# Designing a nanobody against an OST-HTH/LOTUS domain protein

The target is an OST-HTH/LOTUS domain-containing protein from Pseudomonadota.

Target sequence: MRGWLSSNTTDTKPPFPANFLLAALEQSSDEAGWAQLGTFGSYLTKLQPDFDSRLYGYKKLSDLVKAKTELFLTEERLAPGSTLKVLYLRAKQ

Starting nanobody, numbered sequentially along the chain: EVKLVESGGGLVQPGGSLRLSCAASGSISSLFYIGWYRQTPGKQRDLVADISSKGRTIYGDSVKGRFTISRDNTKNTVYLQMNSLKPEDTAVYYCYGVGKGLKSYWGQGTQVTVSS

Folding the sequences together gives this model.
Amino acid sequence: MRGWLSSNTTDTKPPFPANFLLAALEQSSDEAGWAQLGTFGSYLTKLQPDFDSRLYGYKKLSDLVKAKTELFLTEERLAPGSTLKVLYLRAKQ
Amino acid sequence: EVKLVESGGGLVQPGGSLRLSCAASGSISSLFYIGWYRQTPGKQRDLVADISSKGRTIYGDSVKGRFTISRDNTKNTVYLQMNSLKPEDTAVYYCYGVGKGLKSYWGQGTQVTVSS
Repeated sequence: MRGWLSSNTTDTKPPFPANFLLAALEQSSDEAGWAQLGTFGSYLTKLQPDFDSRLYGYKKLSDLVKAKTELFLTEERLAPGSTLKVLYLRAKQ
Repeated sequence: EVKLVESGGGLVQPGGSLRLSCAASGSISSLFYIGWYRQTPGKQRDLVADISSKGRTIYGDSVKGRFTISRDNTKNTVYLQMNSLKPEDTAVYYCYGVGKGLKSYWGQGTQVTVSS
């Protein structure tokens, strides 16, 4: 297990991993700097299998990225030919 | 390829200060972020602080206000200024960085001991 997302069985919670998240976002983004939430989430899990938004108080990754407006801009888009909305995100400049 | 080498560890009394350095063999501006983890025997490594290529800093709650991370791209070095040291800060401190392709790099560690 990687030590930087260690299981905190102590009295302290892990610090919010903003730099990890932003690095993963940059690697999963298109040329315009946007990433689909699902692609971003898959990349996070590939890089750190122990990552879980619930460690930071969020039930879903979408909740985390929507809440962290100081780090992310989010945009909901309709999937082509569908009524389903898909969340996109980019780093706030 | 980046190689990280820590220095500046040692023995210090409670309330004292130390400055750790992490020298990189490659350009630290090529890393998304670089920083410090620490580990006590029998425990997993905990994040102390990290700093991104754009200067965004993150600190563990137990060190906020006491520790300061900084970088000097011209010296290819990241510093951890540790003030108001406590016995609980006793650990091996590791430099850690993440670069392109999300490759991770670890130093070999430097011992910090805070004891009277």

All structures and binding effects here are predictions; none of these binders has been made or tested.

## 1. Ser52 to Asn

In the binder's CDR2, Ser52 only grazes Asn19, on a target helix. What happens when it becomes Asn?

Result: The mutation is predicted to strengthen binding, and this mutant becomes the working design. Asn52 hydrogen-bonds to Asn19 and rests against it, while the binder's Asp50 loses its packing there. The longer amide side chain probably reaches a partner that serine could barely meet.

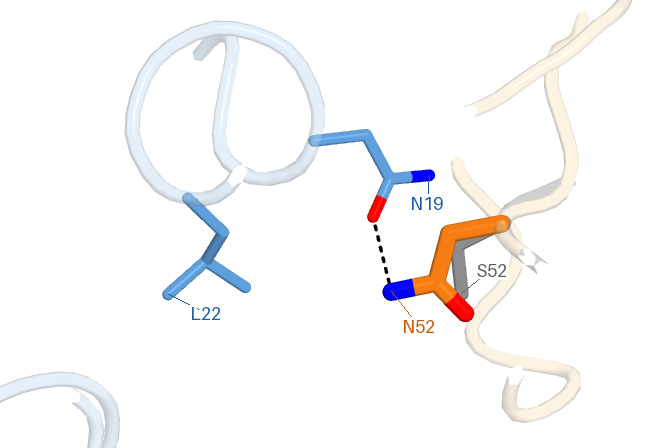
Ser52 to Asn beside target Asn19 and Leu22, with the old side chain gray, the new one orange and target residues blue. Only one of the repeated predictions is pictured each time, with dashes for its possible hydrogen bonds; only those that persist from model to model count as bonds in the text.

## 2. Asn52 to Arg

The binder's Asn52 now lies against target Asn19 and shares a hydrogen bond with it. How does a long, positively charged Arg compare?

Result: This mutant scores far below the working design, and the model finds no reliable way to place it on the target. Arginine can donate hydrogen bonds, but may be too long for such a close approach.

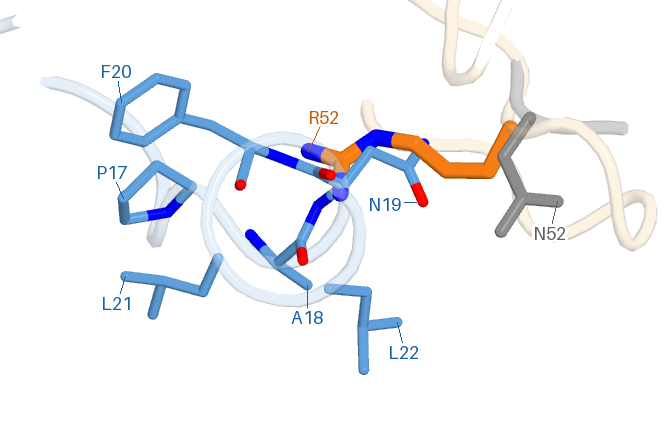
Asn52 to Arg, overlaid on the earlier pose, near target Ala18, Asn19 and Leu22.

## 3. Phe32 to Asn

Phe32, in CDR1, leans on the target's helical residues Ala23 and Glu26. What follows from exchanging its ring for the polar amide of Asn?

Result: Predicted affinity decreases, so Phe32 stays. Asn32 still touches Ala23 and gains a hydrogen bond to Glu26. Elsewhere, the binder's Asp50 packs against Asn19 again and its Arg56 reaches target Leu71, but its Ile58 leaves target Pro15. The new hydrogen bond probably does not repay the loss of a hydrophobic surface over the helix.

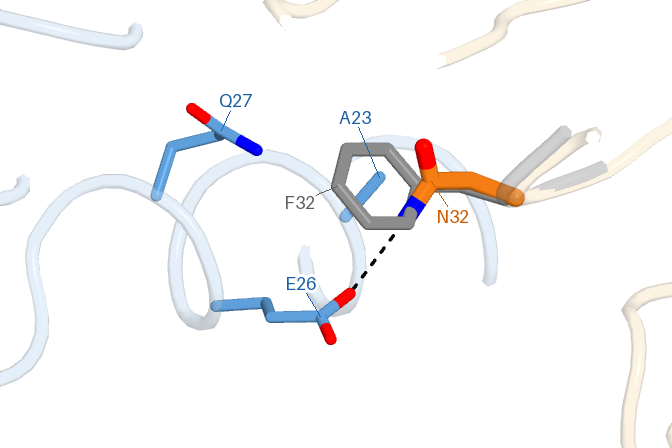
Phe32 to Asn beside target Ala23, Glu26 and Gln27.

## 4. Tyr33 to Ser and Asn52 to Gly

Tyr33, in CDR1, covers target Asn19, Phe20 and Ala23, while Asn52 in CDR2 hydrogen-bonds to Asn19. What is the effect of shrinking them to Ser and Gly?

Result: The calculation strongly disfavors the pair and yields no dependable complex. Removing both a ring and an amide probably leaves the region around Asn19 poorly covered, though the share due to each mutation is unknown.

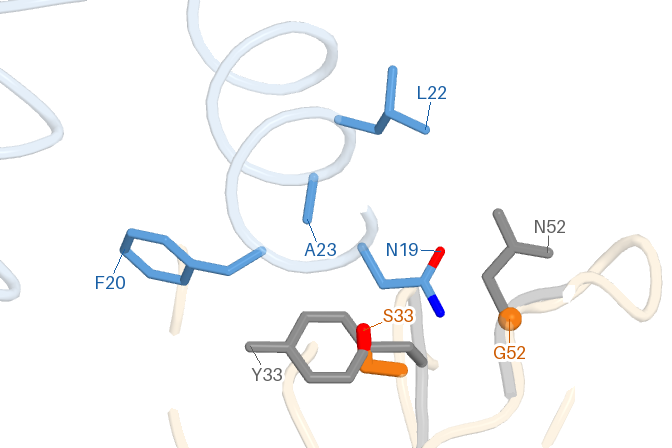
Tyr33 to Ser and Asn52 to Gly, overlaid on the earlier pose, near target Asn19, Phe20 and Ala23.

## 5. Phe32 to Leu and Leu102 to Met

The binder's Phe32 touches target Ala23 and Glu26. Its Leu102, in CDR3, sits against a largely hydrophobic patch of target Ala23, Ala24, Tyr43 and Leu47. How do Leu at 32 and Met at 102 fare together?

Result: By the model, this mutant is more likely to bind, and both mutations enter the working design. Leu32 contacts Ala23 and Gln27. Met102 keeps the contacts of the old leucine and adds Phe20 and Gln27, while the binder's Arg56 picks up target Leu71. Flexible, unbranched methionine may fill the patch more completely, but this mutant cannot assign the gain to either mutation.

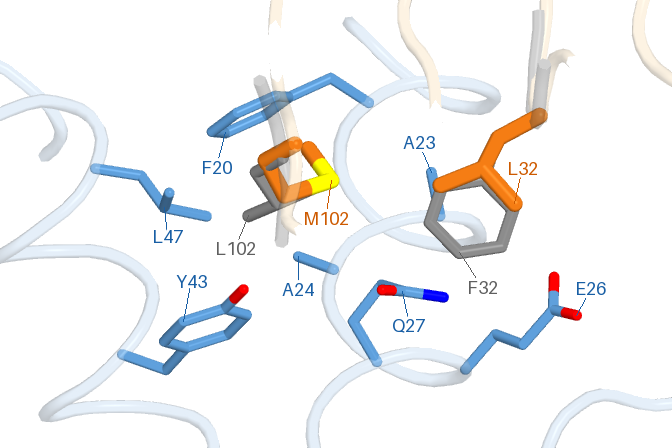
Phe32 to Leu and Leu102 to Met among target Phe20, Ala23, Ala24, Gln27, Tyr43 and Leu47.

## 6. Lys100 to Thr

Lys100, in CDR3, makes only glancing contact with target Gln27. What does a short, uncharged Thr do in its place?

Result: Predicted affinity drops sharply, with no trustworthy bound structure, so Lys100 remains. The loss of so faint a contact does not explain the size of the effect.

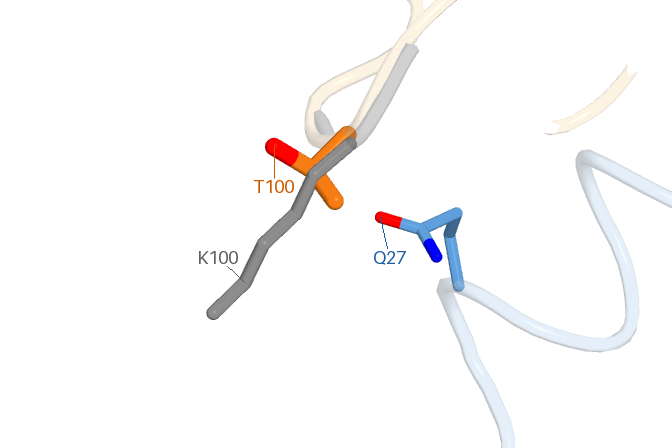
Lys100 to Thr, overlaid on the earlier pose, near target Gln27.

## 7. Tyr33 to Phe

The binder's Tyr33 lies across target Asn19, Phe20 and Ala23. What happens if it becomes Phe, keeping the ring without the hydroxyl?

Result: The mutant scores about level with the working design, which keeps Tyr33. Phe33 makes the same contacts and also reaches Trp4 in a target loop. The binder's Arg56 trades packing on Leu71 for Asn19, and its Val98 meets target Leu47. The ring, rather than the hydroxyl, appears to do the work.

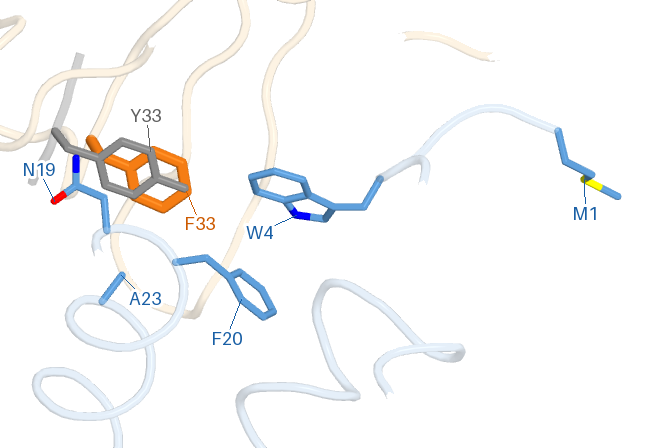
Tyr33 to Phe beside target Trp4, Asn19, Phe20 and Ala23.

## 8. Asp50 to Asn and Gly101 to Val

Asp50, in CDR2, touches target Asn19 and hydrogen-bonds to it. Gly101, in CDR3, forms a backbone hydrogen bond with target Gln27. How does the design respond to Asn at 50 and Val at 101?

Result: The pair is predicted to weaken binding greatly, and no convincing complex emerges. Neutralizing Asp50 could alter its bond to Asn19, and valine could distort the CDR3 loop. This mutant alone cannot separate the two.

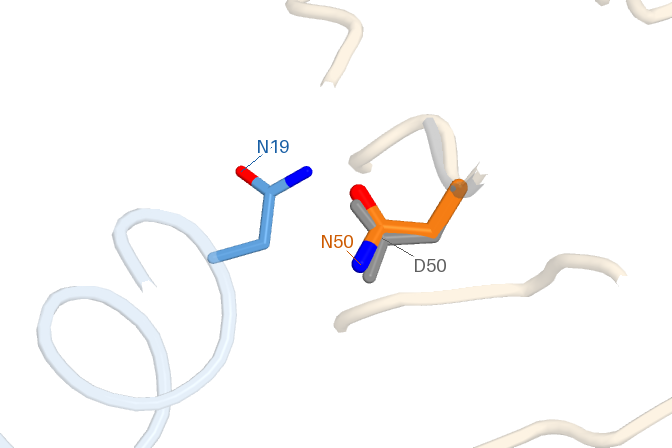
Asp50 to Asn, overlaid on the earlier pose, near target Asn19.

## 9. Asn52 to Glu

The binder's Asn52 presents a neutral amide that packs against target Asn19 and hydrogen-bonds to it. What about Glu, one carbon longer and negatively charged?

Result: The model rates this mutant far less likely to bind and cannot position it with confidence. Since both Arg and Glu are disfavored, the site seems to prefer a compact, neutral partner. Glutamate would also add a second negative charge near the binder's Asp50.

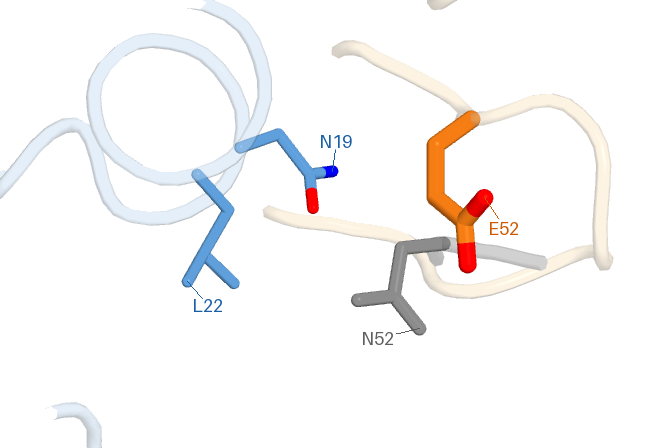
Asn52 to Glu near target Asn19 and Leu22.

## 10. Gly101 to Val

The binder's Gly101 holds target Gln27 through a backbone hydrogen bond. What does Val do here when Asp50 is left unchanged?

Result: Predicted affinity falls steeply, again without a reliable bound structure. Valine alone is therefore enough to produce a loss like that of mutant 8, which leaves the effect of Asp50 to Asn unknown. Glycine may permit a backbone turn, or a close approach to Gln27, that a side chain obstructs.

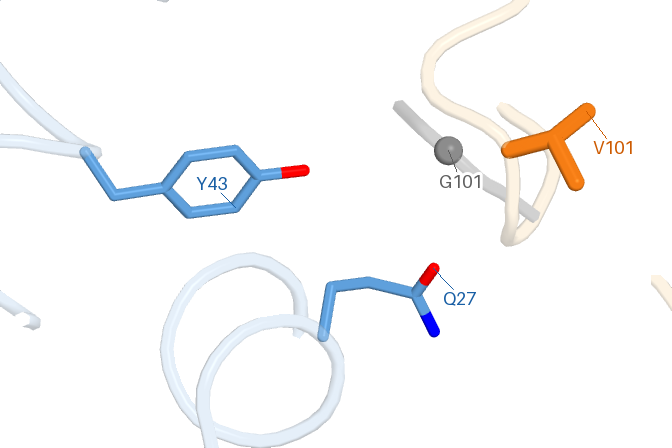
Gly101 to Val, overlaid on the earlier pose, near target Gln27 and Tyr43.

## 11. Leu32 to Phe and Gly101 to Ser

The binder's Leu32 contacts target Ala23 and Gln27, and the backbone of its Gly101 bonds to Gln27. What comes of restoring Phe at 32 while placing a small Ser at 101?

Result: This mutant scores far below the working design, and its placement on the target is uncertain. Earlier designs accommodated Phe32 and valine was disfavored at 101, so serine is the likelier cause, although it is not tested alone.

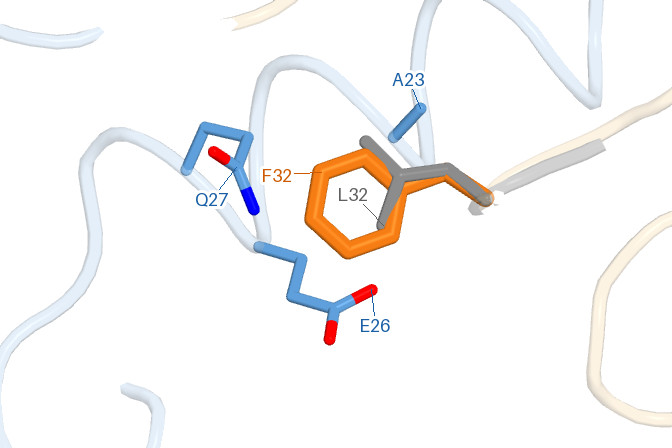
Leu32 to Phe, overlaid on the earlier pose, near target Ala23, Glu26 and Gln27.

## 12. Tyr33 to Phe and Met102 to Leu

The binder's Tyr33 covers target Asn19, Phe20 and Ala23. Its Met102 spans Phe20, Ala23, Ala24, Gln27, Tyr43 and Leu47. How does Phe at 33 combine with a return to Leu at 102?

Result: The calculation disfavors the combination, and neither mutation is kept. Phe33 preserves the ring's contacts and the binder's Val98 meets target Leu47, but Leu102 reaches only Gln27, Tyr43 and Leu47. Because Phe33 alone made little difference in mutant 7, the loss probably comes from giving up methionine's wider reach.

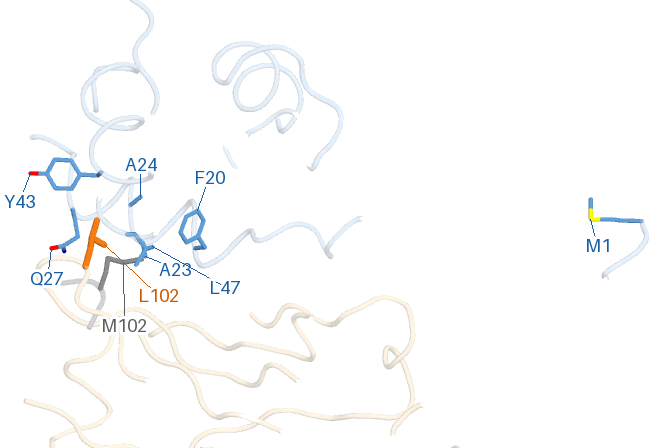
Met102 to Leu among target Phe20, Ala23, Ala24, Gln27, Tyr43 and Leu47.

## 13. Arg56 to Ile

Arg56, in CDR2, forms a backbone hydrogen bond with target Asn19 and rests against target Leu22 and Leu71. What changes with a shorter, hydrophobic Ile?

Result: Predicted affinity increases, and Ile56 joins the working design. The backbone bond survives, the contacts with both leucines disappear, and the binder's Val98 now touches target Leu47. The contacts do not readily explain the gain. One possibility is that a flexible, charged side chain was costly to hold against nonpolar residues.

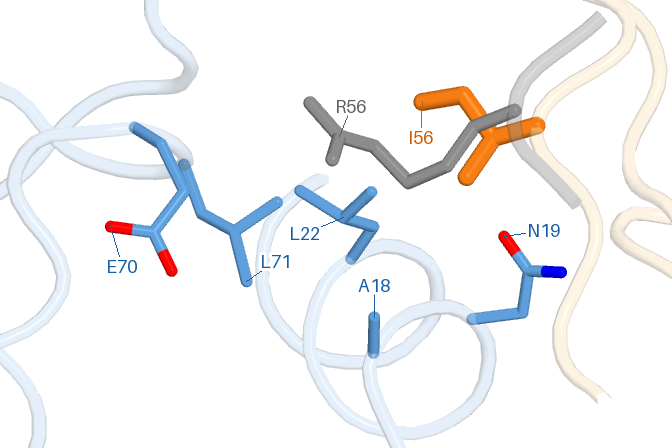
Arg56 to Ile near target Asn19, Leu22 and Leu71.

## 14. Tyr33 to Trp

The single ring of the binder's Tyr33 sits on target Asn19, Phe20 and Ala23. How does the double ring of Trp compare?

Result: The mutation is predicted to weaken binding severely, leaving no credible bound arrangement. Tyr and Phe behave alike here, so the space probably accepts a six-membered ring but not the bulkier indole.

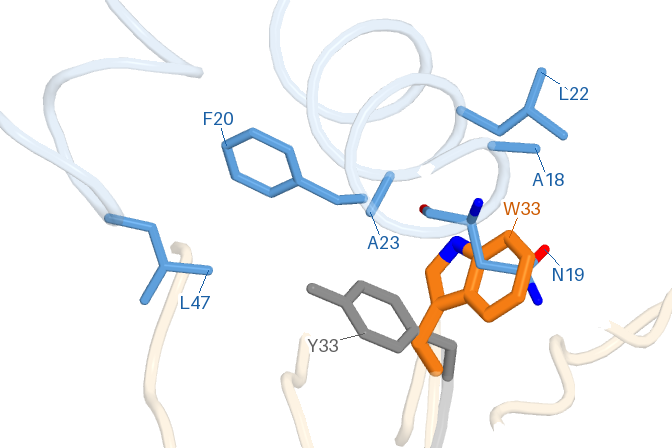
Tyr33 to Trp, overlaid on the earlier pose, near target Asn19, Phe20 and Ala23.

## 15. Ile58 to Val and Lys100 to Thr

Ile58, in CDR2, contacts target Pro15 in a loop and Ala18 in a helix, while Lys100 in CDR3 brushes Gln27. What happens with Val at 58 and Thr at 100?

Result: Predicted affinity is essentially unchanged, and the working design stays as it is. Val58 keeps both contacts and Thr100 still brushes Gln27, though the binder's Val98 leaves target Leu47. Thr100 was strongly disfavored in mutant 6, so its effect may depend on the residues at 56 or 58. The contacts do not account for the difference.

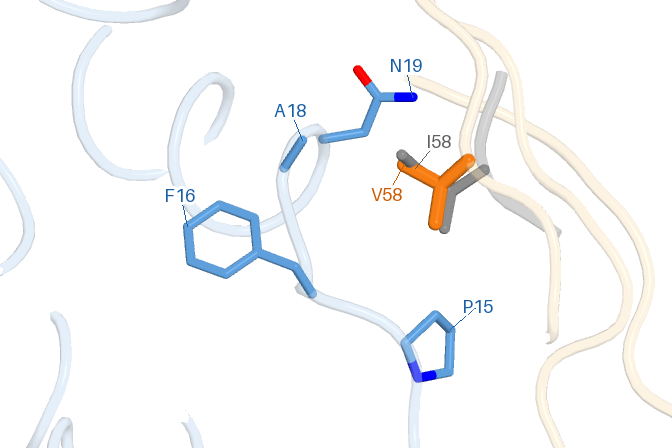
Ile58 to Val near target Pro15, Ala18 and Asn19.

## 16. Tyr59 to Ile

Tyr59, in CDR2, lies at the edge of the interface and scarcely reaches target Pro15. What does Ile do there?

Result: The mutant is less likely to bind, by the model, so Tyr59 stays. Ile59 is just as marginal to Pro15, and the contacts offer no explanation. The tyrosine may help support the nanobody's own structure.

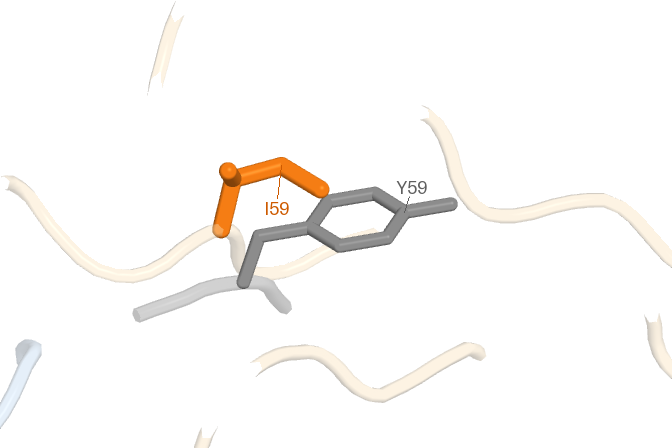
Close-up of Tyr59 to Ile, with no target residue near enough to be drawn.

## The final design

The best design overall is mutant 13, which carries Phe32 to Leu, Ser52 to Asn, Arg56 to Ile and Leu102 to Met. It scores far above the starting nanobody, and its interface is predicted with confidence.

Final sequence: EVKLVESGGGLVQPGGSLRLSCAASGSISSLLYIGWYRQTPGKQRDLVADINSKGITIYGDSVKGRFTISRDNTKNTVYLQMNSLKPEDTAVYYCYGVGKGMKSYWGQGTQVTVSS

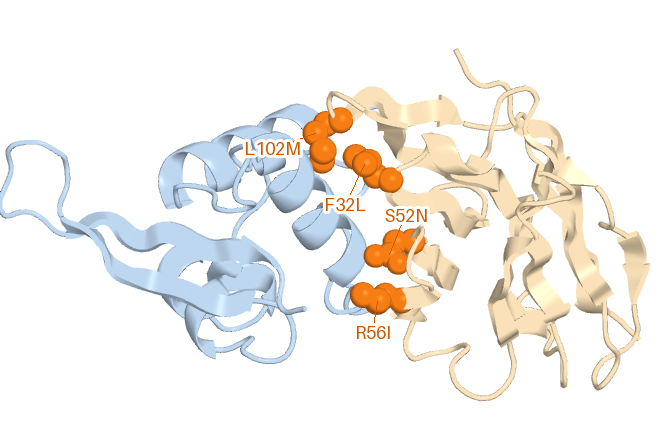
The whole final complex, with the target pale blue, the binder pale orange and side chains that differ from the start as orange spheres.

## What this target wants from a binder

The predictions favor a binder that surrounds target Asn19 with hydrogen bonds, from Asp50, a compact neutral Asn52 and the backbone at 56, where Ile is preferred to Arg. They also favor hydrophobic cover along the same helix: Leu rather than Asn at 32, and Tyr or Phe at 33.

In CDR3, the model prefers Gly101 for the backbone bond to target Gln27, and Met102 for the patch formed by target Phe20, Ala23, Ala24, Tyr43 and Leu47. At the other edge, the binder's framework Leu47 and its Ile58 cover target Pro15, and Val appears acceptable at 58.

On the binder, the calculations argue against Arg or Glu at 52, Trp at 33, Ile at 59, and Val or probably even Ser at 101. They also disfavor shrinking 33 and 52 together. Lys100 is the safer choice, since Thr is tolerated in only one of the two settings tried.